# Editing a helical minibinder against a Corynebacterium metallo-endopeptidase

A tryptophan, set among leucines and charged side chains, marks a largely helical site on the target, an ImmA/IrrE family metallo-endopeptidase from Corynebacterium. A 74-residue minibinder meets this site with two helices.

Target sequence: MTKSLHDLATLHHIHITWHTGGPKGAWLPSTRQISLRADMSDTQTLCTLAHELGHALQRHHACSDGKQERQADKWAANTLITIDEYAQAELLHDGHPGAIADELGVTRHLVEAWQSIYENQLTLRKAA

Starting design: MSEKEETKKELKSAMKNAVEQYLILTDTLNKYKNGEVDEEDVIEAIDQFIIASELAIVIAIRYKKILEEEKKKQ

All structures and outcomes here come from computation, and none has been measured. Each mutant is built from and compared with the reference, meaning the best design so far.

## 1. N17D and L55H

With N17D and L55H in place, predicted binding is far worse than for the reference. Originally, binder Asn17 hydrogen-bonds to the backbone of target Asn78, and binder Leu55 rests against target Ser4, Leu8 and Thr79. The mutant cannot be placed reliably, and neither edit can be blamed alone. Both are dropped.

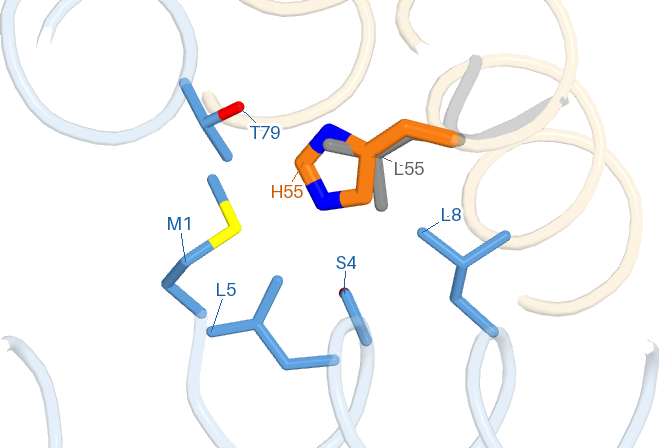
L55H, overlaid on the earlier pose near target Ser4, Leu8 and Thr79, with the old side chain gray, the new orange and target residues blue. These views use one predicted model apiece and draw its polar contacts as dashes; the text goes by what most predictions agree on, which may be fewer bonds.

## 2. S13K and Q48M

If S13K and Q48M are made, binding is predicted to improve. Binder Ser13 only grazes target Thr82, whereas lysine lies against it, hydrogen-bonds to the target's Leu80 backbone and pairs with its Glu85, which binder Lys9 releases. Binder Met48 trades a hydrogen bond to target Gln58 for packing against target Lys74, Trp75 and Asn78. Either edit could explain the gain, and both are kept.

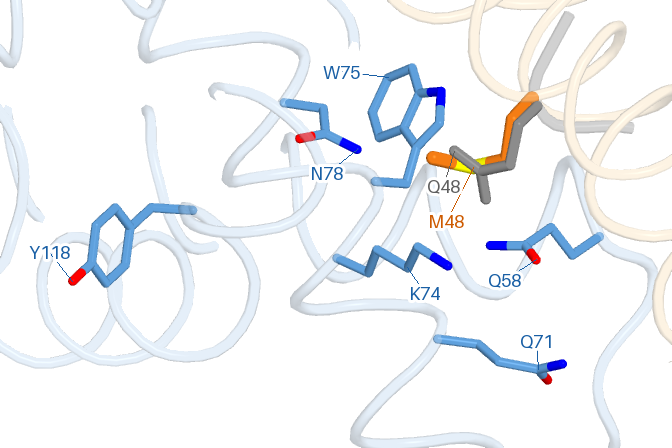
Q48M beside target Gln58, Lys74, Trp75 and Asn78.

## 3. N17H

Given N17H, the mutant is expected to fall short of the reference in binding. Histidine turns faint contact with target Asn78 and Thr79 into packing and a backbone hydrogen bond. However, the binder's second helix loses contacts with target Leu5, Lys67 and Lys74, so the ring may shift how the binder sits. Asn17 stays.

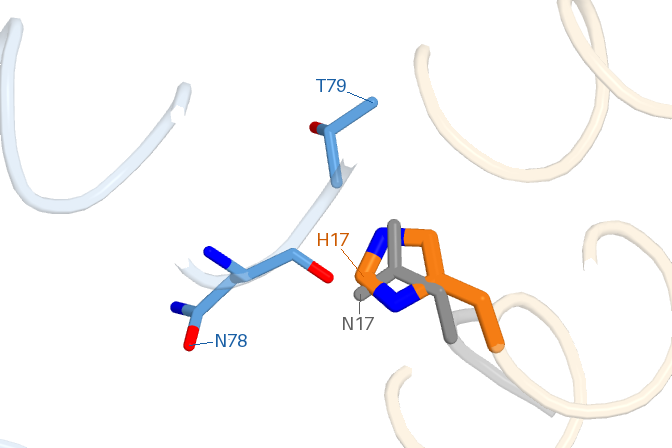
N17H beside target Asn78 and Thr79.

## 4. D47N

With D47N in place, the modelled binder engages the target about as well as the reference does. The neutral amide gives up the salt bridge to target Arg59, suggesting that this pair contributes little. The binder keeps Asp47.

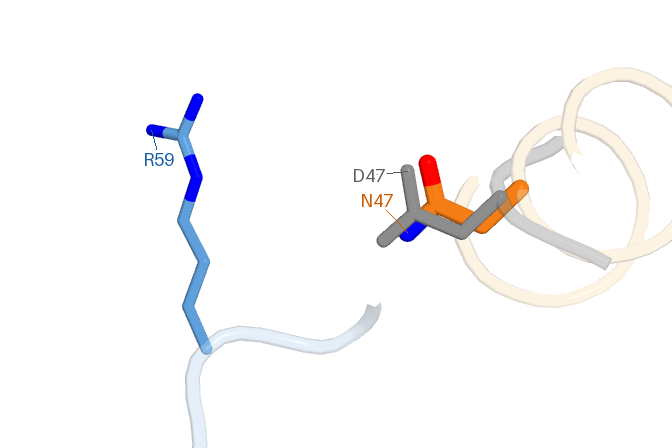
D47N near target Arg59.

## 5. E20L

If E20L is made, binding is expected to be better. Binder Glu20 only brushes target Gln121, while leucine settles against target Leu124 and Arg125. A nonpolar side chain plausibly suits that leucine and the arginine's aliphatic stem. The edit joins the reference.

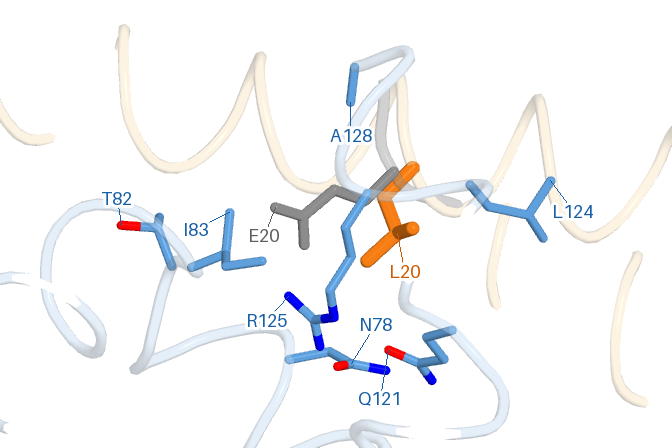
E20L with target Gln121, Leu124 and Arg125.

## 6. E54F

Given E54F, predicted binding falls below that of the reference. The ring still touches target Leu11 and His12 but cannot reproduce the glutamate's hydrogen bond to that histidine, which probably accounts for the loss. Binder Glu54 remains.

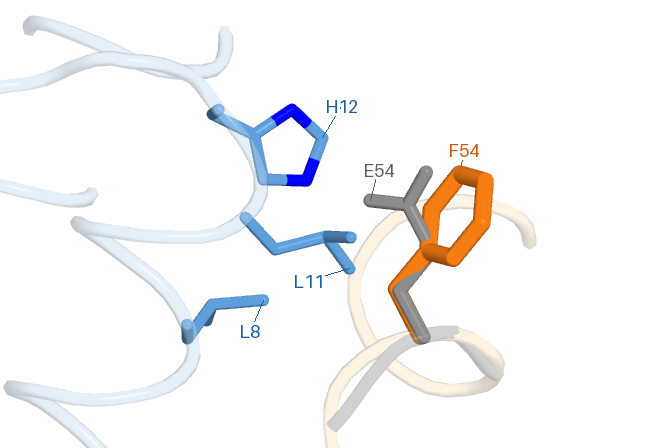
E54F beside target Leu11 and His12.

## 7. V19A and L55I

With V19A and L55I in place, computed binding is much weaker. Binder Ala19 no longer reaches target Ala128, and binder Leu23 loses contacts nearby. At binder position 55, isoleucine keeps target Leu8 but exchanges the target's Ser4 and Leu5 for Trp75 and Thr79. Branching near the backbone may fit poorly, though the edits are not separated. Neither is kept.

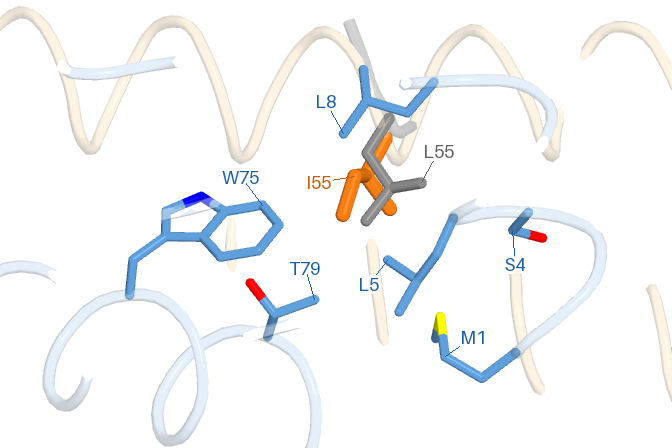
L55I among target Ser4, Leu5, Leu8, Trp75 and Thr79.

## 8. E40Y and L55W

If E40Y and L55W are made, binding is predicted to be far poorer. Tyrosine removes the charge that pairs with target Lys67, and tryptophan may crowd target Ser4, Leu5 and Leu8. No dependable placement of the mutant emerges to support either idea, and both edits are discarded.

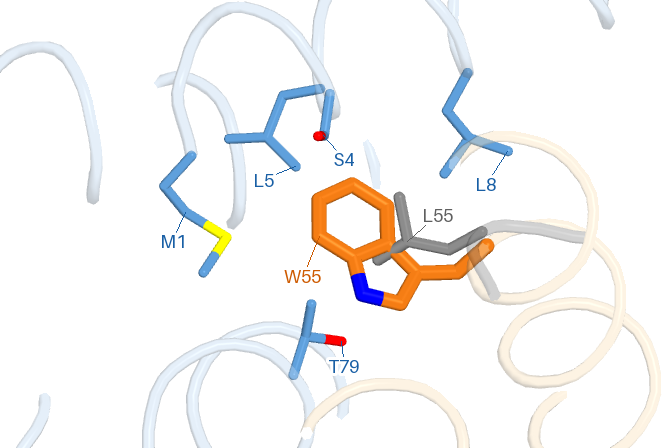
L55W with target Ser4, Leu5 and Leu8.

## 9. I43V

Given I43V, the mutant is expected to roughly equal the reference in binding. Both side chains merely skim target Arg59, so the missing carbon seems unimportant. The binder retains Ile43.

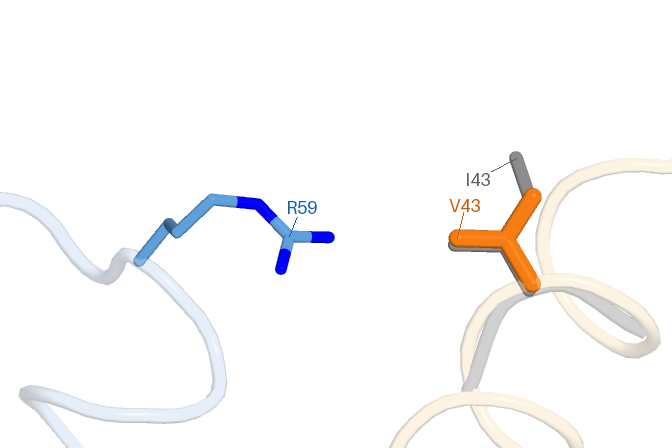
I43V near target Arg59.

## 10. I51F

With I51F in place, the target is predicted to be engaged better than by the reference. Isoleucine lies against target Leu57 and Trp75, while phenylalanine spans target Leu57 and His12, perhaps benefiting from contact between rings. Elsewhere, binder Lys16 gains packing with target Thr82. The edit is carried forward.

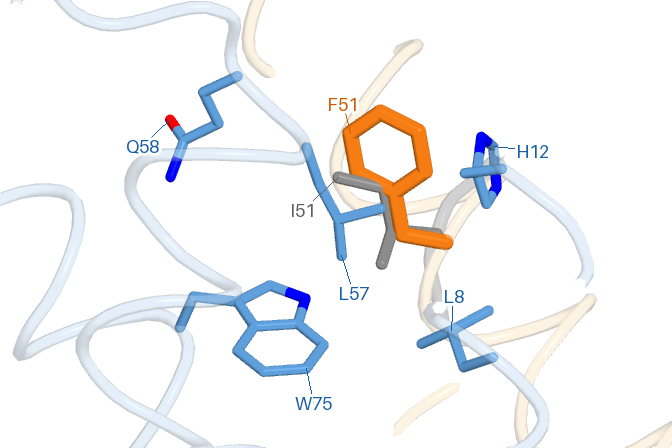
I51F among target His12, Leu57 and Trp75.

## 11. E44F, I46L and F51G

If E44F, I46L and F51G are made, modelled binding improves. Binder Phe44 replaces a hydrogen bond to target Gln71 and a salt bridge to target Lys74 with packing across both and target Gln58. Binder position 46 makes no lasting contact either way, and Gly51 surrenders most of the previous ring's contact. The new packing may outweigh that loss, but no edit is isolated. All three enter the reference.

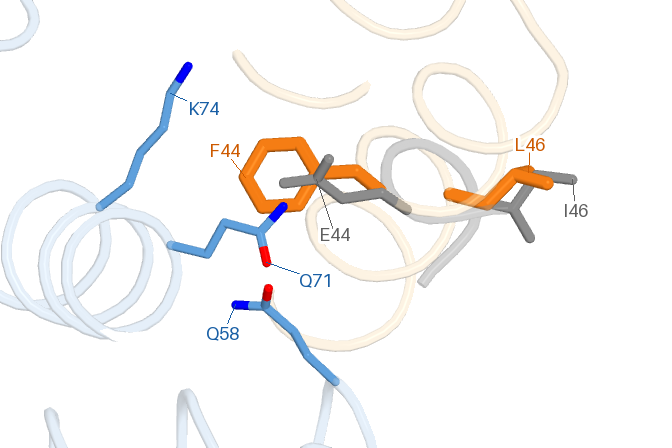
E44F and I46L, with target Gln58, Gln71 and Lys74.

## 12. K16V

Given K16V, expected binding is about level with the reference. Valine preserves contact with target Thr82 but loses the salt bridge to target Asp84, which appears dispensable. Binder Lys16 stays.

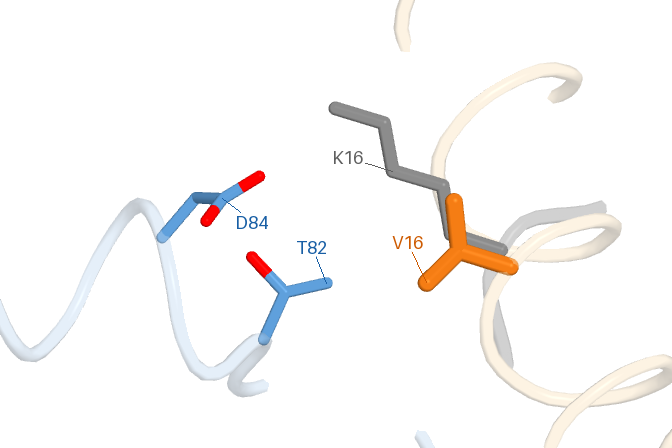
K16V beside target Thr82 and Asp84.

## 13. E40F and R62I

With E40F and R62I in place, predicted binding is worse. Binder Phe40 loses the salt bridge to target Lys67 and finds no replacement. Binder Ile62 lacks the arginine's hydrogen bond to target Ser4 and salt bridge to target Asp7. Either loss of polar character could be responsible, and neither edit is adopted.

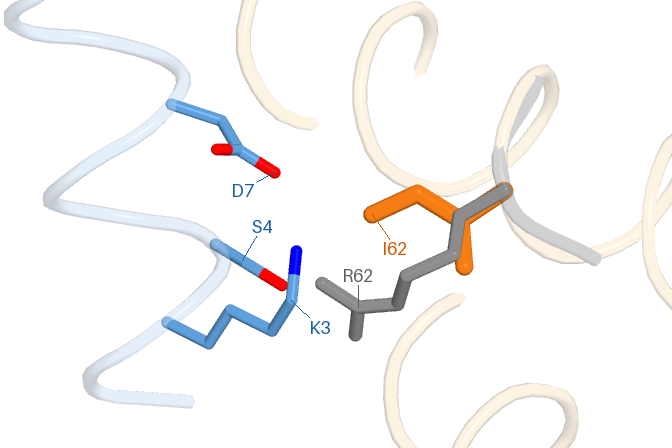
R62I near target Lys3, Ser4 and Asp7.

## 14. R62K

If R62K is made, binding is expected to be comparable. Lysine holds none of the arginine's contacts with target Lys3, Ser4 and Asp7, although easing repulsion from that Lys3 may compensate. Losing these contacts therefore seems insufficient to explain the previous mutant. The binder keeps Arg62.

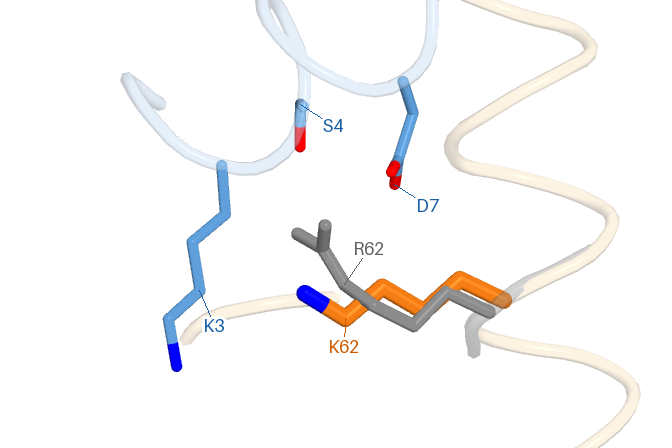
R62K near target Lys3, Ser4 and Asp7.

## 15. E3P

Given E3P, the mutant is predicted to bind about as well as the reference. Only a glancing contact with target Lys3 disappears, and proline is often tolerated in a helix's first turn. The reference is unchanged.

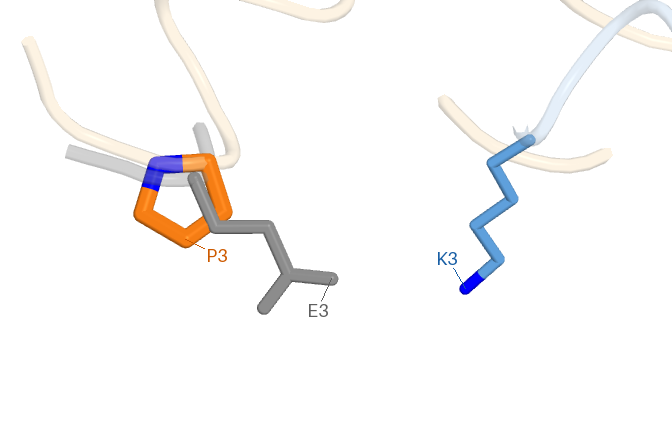
E3P near target Lys3.

## 16. M48Q and L55H

With M48Q and L55H in place, modelled binding is far worse. Binder Gln48 regains its hydrogen bond to target Gln58 but leaves target Lys74. Binder His55 hydrogen-bonds to target Ser4, while binder Glu10 and Arg62 lose their bonds to it. Both edits put polar groups against nonpolar surface, at target Trp75 and at target Leu5 and Leu8, which may be costly. Both are dropped.

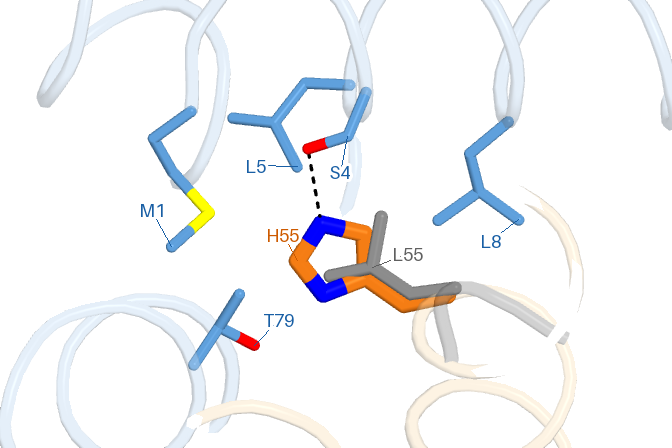
L55H among target Met1, Ser4, Leu5 and Leu8.

## 17. E3R, M48L and V58A

If E3R, M48L and V58A are made, binding is predicted to be much poorer. Binder Arg3 has no stable partner, Leu48 keeps target Trp75 but misses target Lys74, and binder Ala58 scarcely reaches target Asp7. Thinner packing along the second helix is a plausible cause, though each edit's share is unknown. None is kept.

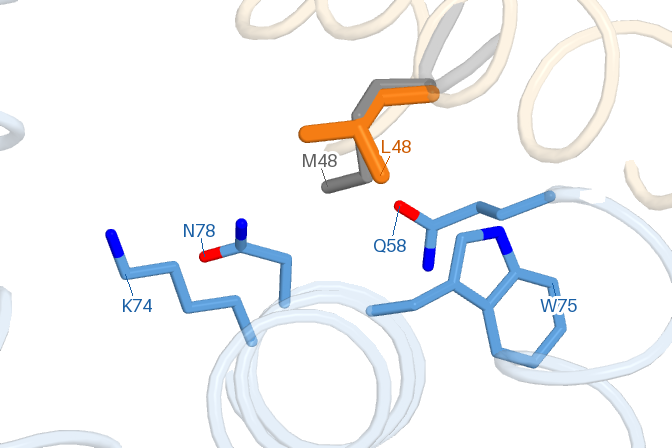
M48L beside target Lys74 and Trp75.

## 18. L55F

Given L55F, the mutant is expected to roughly match the reference in binding. Phenylalanine retains target Ser4, Leu5 and Leu8 and adds target Met1 and Thr79. The contacts do not explain why this wider reach brings no gain. Binder Leu55 stays.

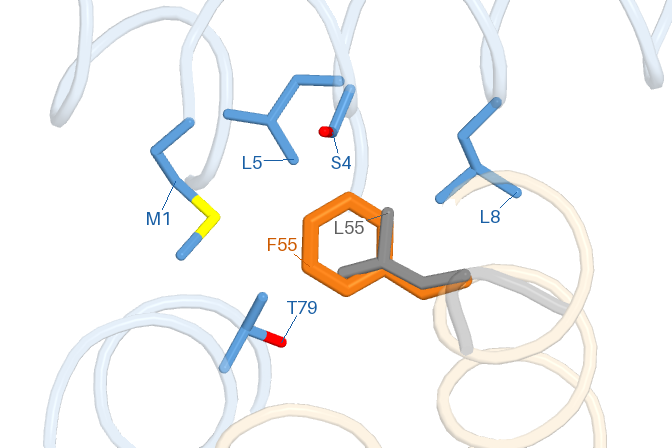
L55F among target Met1, Ser4, Leu5, Leu8 and Thr79.

## The final design and what the target favors

The best design is mutant 11, predicted to bind far better than the start, with a confidently modelled interface. Relative to the start, it carries S13K, E20L, E44F, I46L, Q48M and I51G.

Final design: MSEKEETKKELKKAMKNAVLQYLILTDTLNKYKNGEVDEEDVIFALDMFIGASELAIVIAIRYKKILEEEKKKQ

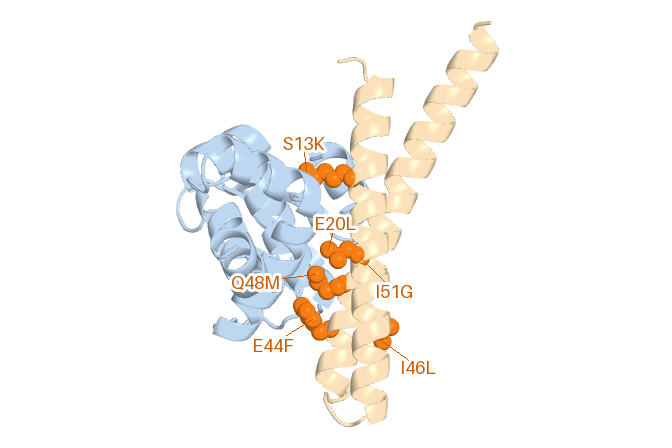
The final complex, with the target pale blue, the binder pale orange and side chains that differ from the start as orange spheres.

The predictions favor nonpolar packing from the binder's second helix: Phe44 across target Gln58, Gln71 and Lys74, Met48 against target Lys74 and Trp75, and leucine or phenylalanine at 55 against target Ser4, Leu5 and Leu8. Support for binder Phe44 and Met48 comes only from combined edits. At binder position 51, phenylalanine outperforms isoleucine, yet glycine serves alongside Phe44 and Leu46.

On the binder's first helix, they favor leucine at 20, although its packing is not evident in the final complex, and possibly Lys13 reaching target Leu80 and Glu85. Among polar contacts, binder Glu54 with target His12 has the clearest support, and binder Glu40 with target Lys67 is prudent to keep. The salt bridges from binder positions 16, 47 and 62 each look expendable, and positions 3 and 43 tolerate the edits tried.

The predictions disfavor histidine at binder position 17 and phenylalanine at 54. They also caution against histidine, isoleucine or tryptophan at 55, glutamine or leucine at 48, and alanine at 19 or 58, although each of these large losses involves other edits too.